Designing a minibinder against a barstar domain-containing protein

The target is a barstar (barnase inhibitor) domain-containing protein from Actinomycetes, and the sequence shown may be just one domain of it.

Target sequence: MVLSYLDARSAAEPDDRSGAHTWSMTNQSDGLPVLVIDGADFSDFDGFAREFSRLLCNYTWRGNLDAFNDILRGGFGTPENGWVLRWLNSDSSRAALGYEATALWLEVVLLTCHPSNRSNFEARISSARRSEGPTLFDDLVEIIRDHGPGGNESEDGVLLELV

Starting binder sequence: QEEELFKRVRKRARKEFRKVLKKHKKNPRPAEKQIYEVRARVAHDMDLPDSSTGNFSFNLSEEEFERFDEIIEEVFEEVKKEL

Predicted complex (target, then binder):
Amino acid sequence: MVLSYLDARSAAEPDDRSGAHTWSMTNQSDGLPVLVIDGADFSDFDGFAREFSRLLCNYTWRGNLDAFNDILRGGFGTPENGWVLRWLNSDSSRAALGYEATALWLEVVLLTCHPSNRSNFEARISSARRSEGPTLFDDLVEIIRDHGPGGNESEDGVLLELV
Amino acid sequence: QEEELFKRVRKRARKEFRKVLKKHKKNPRPAEKQIYEVRARVAHDMDLPDSSTGNFSFNLSEEEFERFDEIIEEVFEEVKKEL
């Protein structure tokens, strides 16, 4: 999650779903529009950005994770009342966006990052080189899940299916 | 430097809010959602140059990022009054 990745998140848990009304009694994906990303169609982060952008209307997302988080809130062509993001061949994506890709991506981030953020990114690069910590895949999944059941912004109704 | 960046942010945010608020007169969306829509467009486009490689929030200190969010909200209220 981009904001929690930078530890900038200030919000508490958005709501308590254990109250008088529970959503656990229905299949959240039943009847919702399904948008598909296929891990067989890309082999790196630029490819993921291209394929994700195909889900959008008149907007090309180039990999800015702050924007990714905001795009999932709607207004960029995805359905407004809940939808399923079906990620086919997600094990291929997990490998393609794994620790090596994560380290390379963070090395690019280091070229332009603010000095106050440098040590955090250096530490994360070091962890990725040891096959530790979150990968790009993990970050993308965490961001998507924040906008669905159990997430801080679950009202956006994005249901992730890793297939 | 910082002042120049935020001057550019304000200019771009005004442009984007004029579009977004006008778009949603016919199809109303909550104010928060409109703010997020503009924030994403501004943050993504201001990730310059060779913007394909950077994330806007990574290029700012924590204080600068907080100020960025404040500016987006200020411009929202400014443009809302115009329309």

All structures here are computed models of the binder with its target, and every binding outcome is a prediction rather than a measurement.

Candidate 1. Per the model, p.Ala40Leu probably impairs recognition of the target. Ala40, in the binder's second helix, rests against target Ala67, Asp70 and Phe76. Leucine keeps these neighbors and also reaches target Tyr59 and Ile71, but the binder shifts. Its His44 leaves target Trp61, and its Ser57 loses a backbone hydrogen bond to target Asp66. The likely reading is that the larger side chain gains local contact by displacing the rest of the interface. The parent sequence keeps alanine.

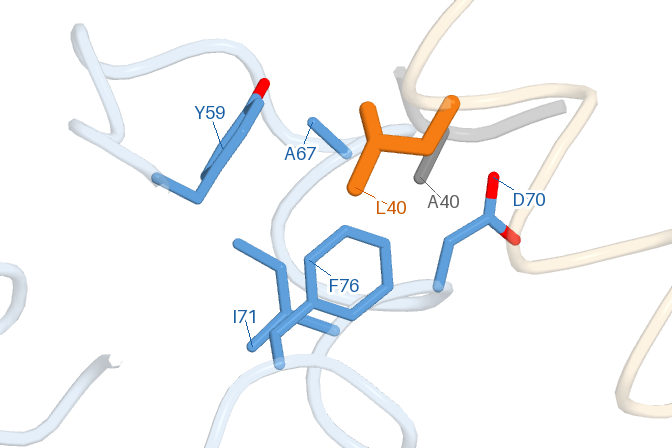
The p.Ala40Leu change, with the old side chain in gray, the new one in orange, and target Tyr59, Ala67, Asp70, Ile71 and Phe76 in blue. These views use one predicted model apiece and draw its polar contacts as dashes; a bond that most other predictions lack is treated as absent in the text.

Candidate 2. As I read the prediction, p.His44Gln is a gain for binding. His44, further along the same helix, hydrogen bonds to target Tyr59 and the backbone of Arg62, and also lies against target Trp61, Asn64 and Ala67. Glutamine gives up Ala67 but keeps the rest. It adds a hydrogen bond to the backbone of target Thr60, and its own backbone now bonds to target Arg62. A flexible amide that both donates and accepts hydrogen bonds probably matches this target loop better than a rigid ring does. This candidate becomes the parent sequence.

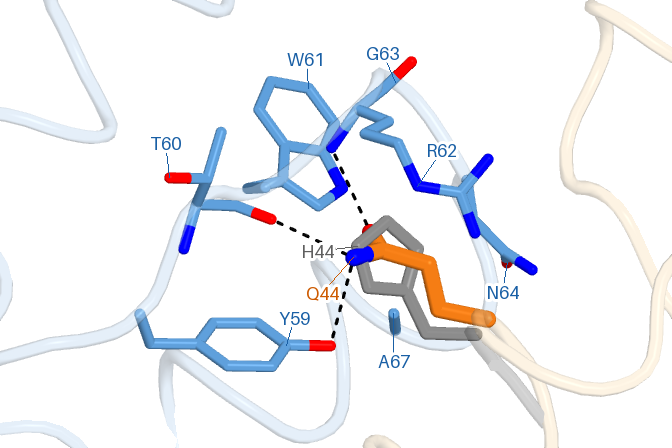
The p.His44Gln change, shown with target Tyr59, Thr60, Trp61, Arg62 and Asn64.

Candidate 3. Applied to this binder, p.Glu37His is predicted to be strongly detrimental to binding. Glu37, also in the second helix, lies along target Gly75 and Phe76. Histidine still meets Phe76 and forms a hydrogen bond to the Gly75 backbone, but the binder moves. Binder Lys23 and Arg29 lose their hydrogen bonds to the backbones of target Gly75 and Arg73, respectively. The ring may fit poorly against this loop, or the lost negative charge may matter, and the new bond evidently does not compensate. Glutamate stays.

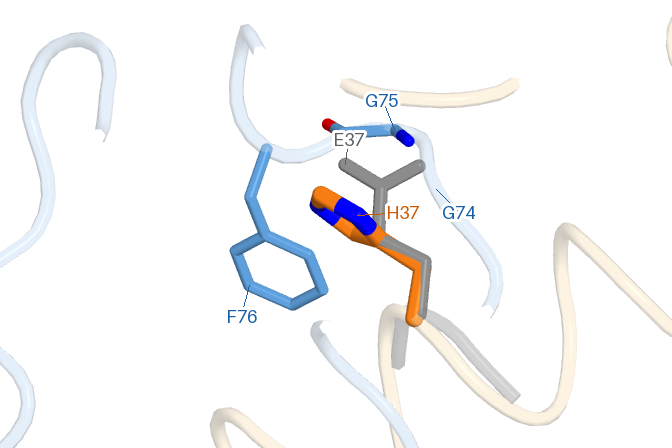
The p.Glu37His change beside target Gly74, Gly75 and Phe76.

Candidate 4. The p.Phe58Leu change seems to leave predicted affinity intact. Phe58 sits in the binder's long loop after the second helix, with its ring against target Trp105, Val109 and Phe121. Leucine no longer reaches Trp105, but it retains the other hydrophobic contacts and the main-chain hydrogen bonds to target His114 and Asn117. This suggests that the site can be served by a nonpolar side chain without an aromatic ring. With no clear advantage, the change is not carried forward.

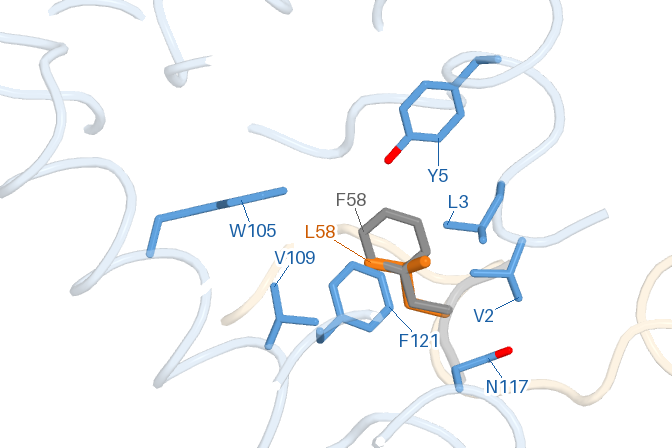
The p.Phe58Leu change, shown with target Trp105, Val109, Asn117 and Phe121.

Candidate 5. For the p.Glu37Ile variant, the modeled interface binds far worse. Where binder Glu37 lies along target Gly75 and Phe76, isoleucine leaves the model unable to place the binder reliably, so there are no new contacts to interpret. Like histidine, isoleucine removes the negative charge and adds bulk near the helix backbone, and either could be the cause. The parent sequence retains Glu37.

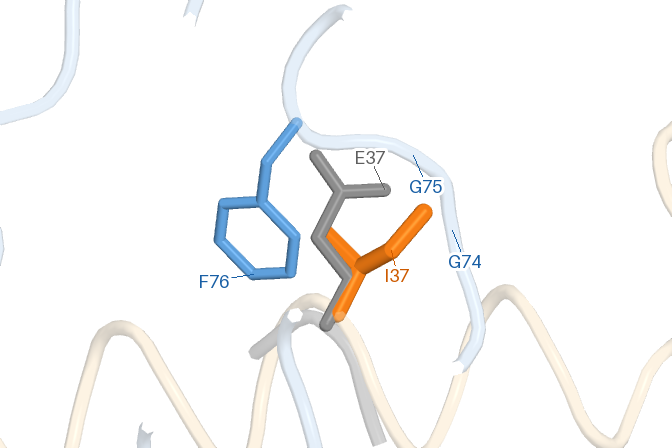
The p.Glu37Ile change, with target Gly74, Gly75 and Phe76.

Candidate 6. Per the model, binding after p.Leu48Glu moves upward relative to the parent sequence. Leu48, in the binder's long loop, touches target Thr112, whereas glutamate finds no lasting partner on the target. Binder Gln44 and Asn55 also lose contact with target Asn64, and Asn55 loses its hydrogen bond to the backbone of target Leu65. These losses do not explain the improvement. A charged, water-facing residue might favor a more suitable loop shape, but that is conjecture. Glu48 joins Gln44 in the parent sequence.

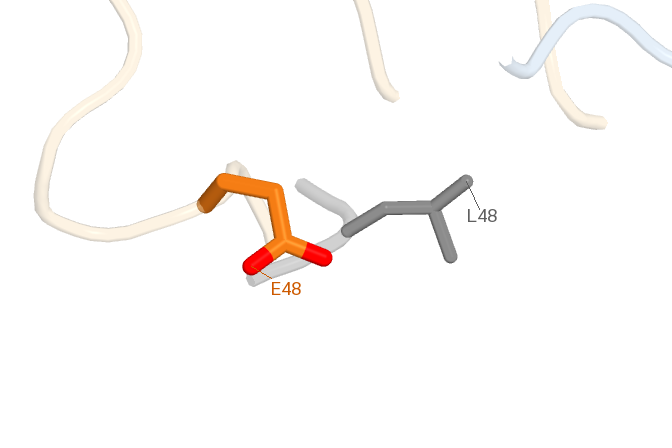
The p.Leu48Glu change, with the old binder laid onto the new pose and no target residue near enough to be drawn.

Candidate 7. The model indicates that p.Glu73Leu probably leaves recognition of the target intact. Position 73 is in the binder's third helix, and neither glutamate nor leucine engages the target consistently from there. Trading a charge for a nonpolar group presumably matters little when the residue has no part in the interface. The change is set aside.

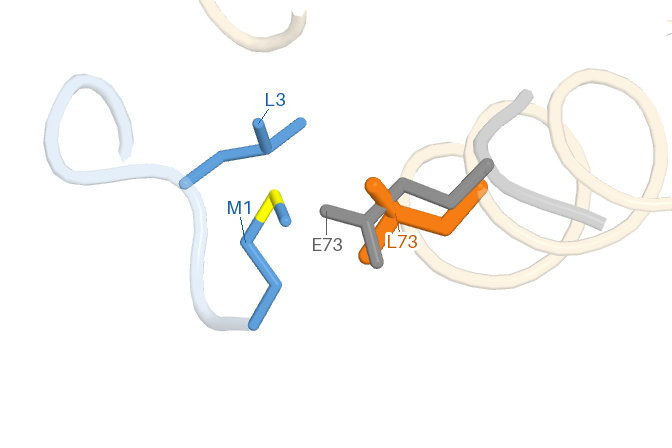
The p.Glu73Leu change, shown with target Met1 and Leu3.

Candidate 8. The way I see the model's result, p.Tyr36Lys is a large loss for binding. Tyr36, in the binder's second helix, lies against target Asp70 and Arg73. Lysine touches the same residues, and binder Arg41 even gains a hydrogen bond to the backbone of target Gly75, so the contacts alone do not account for the drop. Chemistry offers a possible reason: an aromatic ring gives an arginine a broad face to lean on, whereas lysine is narrow and brings a like charge. Tyrosine is retained.

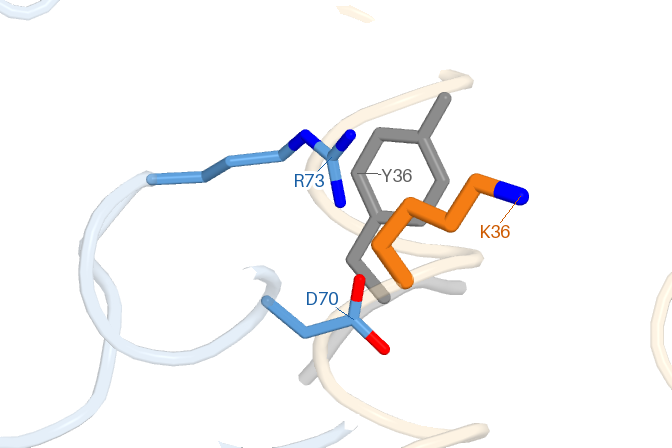
The p.Tyr36Lys change next to target Asp70 and Arg73.

Candidate 9. In this binder, p.Lys23Gln is predicted to be detrimental to binding. Lys23 reaches from the binder's first helix to hydrogen bond with the backbone of target Gly75. Glutamine makes no dependable contact, and elsewhere binder Asp47 loses its hydrogen bond to target Asn64. Lysine's length and charged tip probably let it reach a backbone carbonyl that the shorter, neutral side chain misses. The parent sequence keeps Lys23.

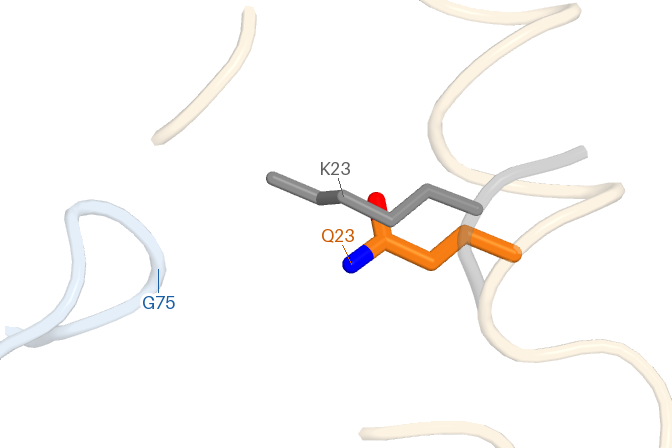
The p.Lys23Gln change, shown with target Gly75.

Candidate 10. The p.Glu62Pro change seems to diminish predicted affinity. Binder Glu62 begins the third helix, just after the long loop, and has no regular contact with the target. Proline only grazes target Met1 and Ser116, which says little about the decline. Its ring restricts the backbone and could disturb the neighboring binder loop residues, which meet target His114 and Asn117. The change is dropped.

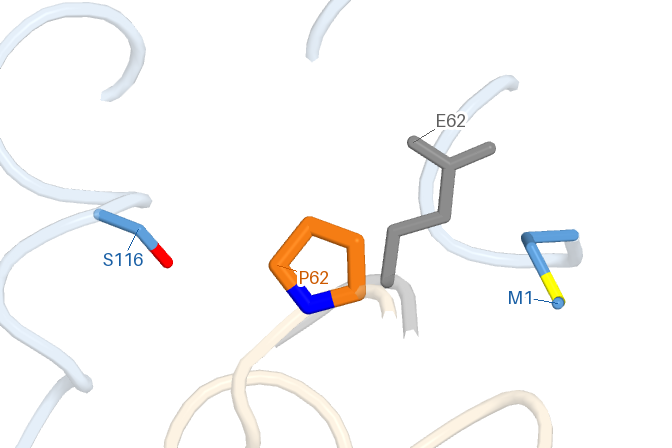
The p.Glu62Pro change, with target Met1 and Ser116.

Candidate 11. For the p.Glu62Lys variant, the modeled interface binds about the same. Like glutamate, lysine at the start of the binder's third helix stays largely clear of the target, although binder Phe58 picks up a contact with target Leu6. Since reversing the charge has so little effect, the proline result more likely reflects backbone shape than the loss of an acidic group. Glu62 remains in the parent sequence.

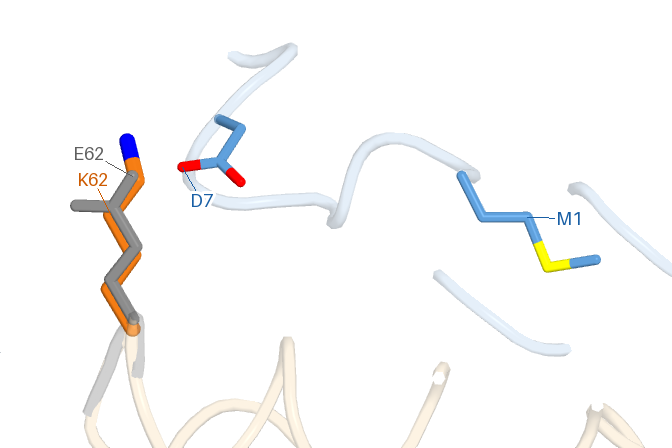
The p.Glu62Lys change, with target Met1 and Asp7.

Candidate 12. Relative to the parent sequence, modeled binding after p.Gln44Phe moves sharply downward. Binder Gln44 is hydrogen bonded to target Tyr59, Thr60 and Arg62 and rests on Trp61. Phenylalanine loses all of this and touches only target Ala67. Binder Tyr36, Ala40 and Thr53 also come away from target Asp70, Ala67 and Trp105, respectively. The order at this position, glutamine above histidine and phenylalanine far below glutamine, suggests that the site rewards hydrogen bonding rather than hydrophobic bulk. Glutamine stays.

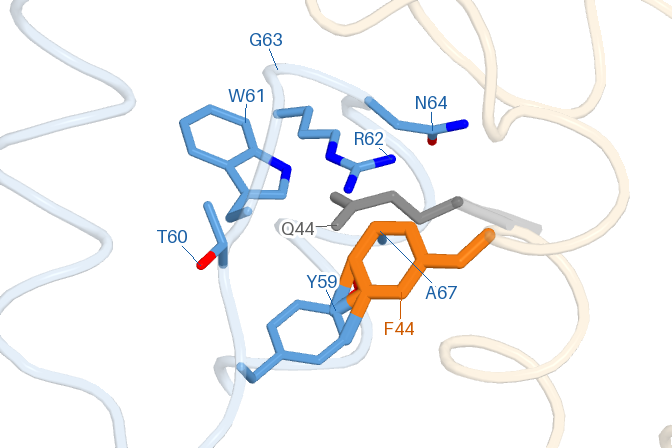
The p.Gln44Phe change, shown with target Tyr59, Thr60, Trp61, Arg62 and Ala67.

Candidate 13. According to the model, p.Arg39Lys probably impairs recognition of the target. Arg39, in the binder's second helix, forms a salt bridge with target Asp70 despite sitting near the like charge of target Arg73. Lysine keeps the positive charge but only brushes Asp70. Arginine's longer reach and broad guanidinium group are probably what sustain the pairing. The parent sequence keeps Arg39.

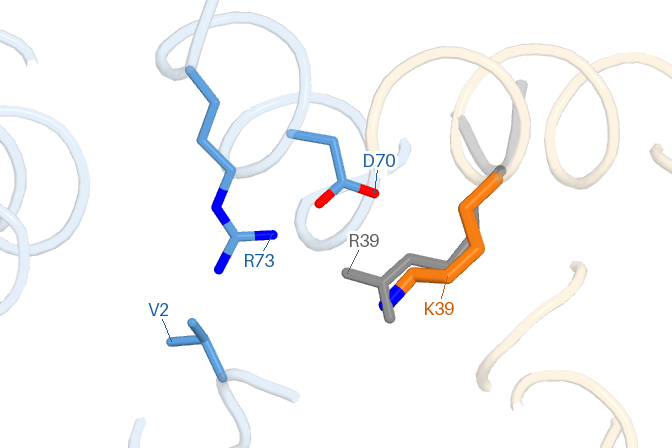
The p.Arg39Lys change near target Asp70 and Arg73.

Candidate 14. On my reading of the prediction, p.Ala43Tyr is a gain for binding. Ala43, late in the binder's second helix, makes only slight contact with target Asn64, while tyrosine settles against target Asp66 and Ala67. Binder Asn55 recovers its hydrogen bond to the backbone of target Leu65. In exchange, binder Arg29 loses its bond to the backbone of target Arg73, and binder Ala40 leaves target Asp70. Unlike position 40, this site appears to have spare room, and the ring probably helps by covering surface that alanine cannot reach. Tyr43 enters the parent sequence.

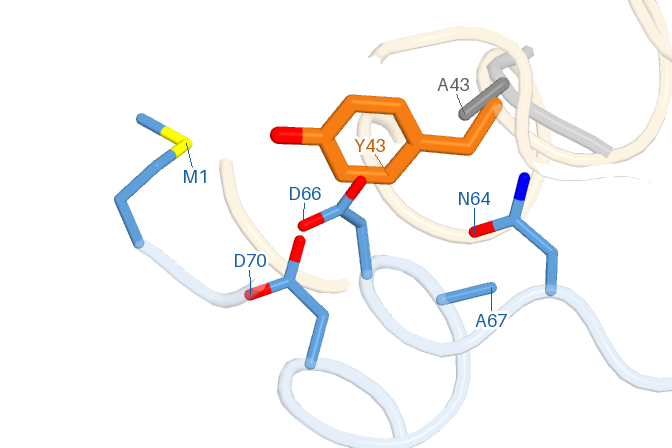
The p.Ala43Tyr change, shown with target Asn64, Asp66, Ala67 and Asp70.

Candidate 15. Applied to this binder, p.Asn59Ser is predicted to be neutral for binding. Asn59, in the binder's long loop, rests against target Thr112 and hydrogen bonds to it. The shorter serine loses that bond and only skims target Thr112, Cys113 and His114. The bond therefore seems dispensable, perhaps because the neighboring binder residues hold the loop in place. The change is not adopted.

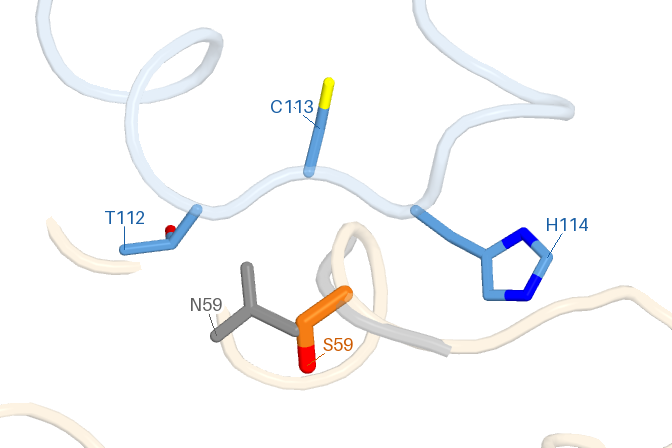
The p.Asn59Ser change beside target Thr112, Cys113 and His114.

The best design overall is candidate 14, which carries p.Ala43Tyr+p.His44Gln+p.Leu48Glu. It is predicted to bind far better than the starting binder, and its interface is modeled with confidence.

Final binder sequence: QEEELFKRVRKRARKEFRKVLKKHKKNPRPAEKQIYEVRARVYQDMDEPDSSTGNFSFNLSEEEFERFDEIIEEVFEEVKKEL

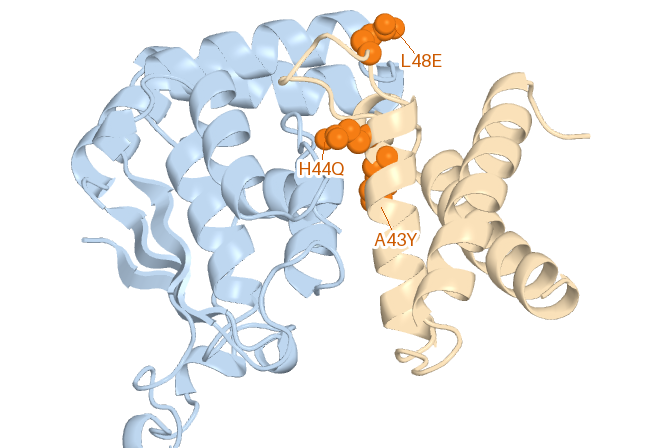
The whole final complex, with the target in pale blue, the binder in pale orange, and the side chains that differ from the start as orange spheres.

The predictions favor a binder whose second helix carries the core of the interface. They prefer an aromatic residue at binder position 36 against target Arg73, glutamate at 37 along target Gly75 and Phe76, and arginine at 39 for target Asp70. Position 40 does better small, while 43 has room for tyrosine over target Asp66 and Ala67. Position 44 suits glutamine, which hydrogen bonds along the target loop from Tyr59 to Arg62. Lysine is preferred at binder position 23. In the final model, binder Arg29 and Lys33 also form salt bridges with target Glu80 and Asp156, though neither position is varied here.

In the binder's long loop, the predictions accept phenylalanine or leucine at 58 against target Val109 and Phe121, with main-chain bonds to target His114 and Asn117 in both cases. They favor glutamate over leucine at 48, for reasons that remain unclear, and tolerate serine at 59, lysine at 62 and leucine at 73. They weigh most heavily against lysine at 36, histidine or isoleucine at 37, and phenylalanine at 44. Glutamine at 23, lysine at 39, leucine at 40 and proline at 62 are also predicted to weaken binding.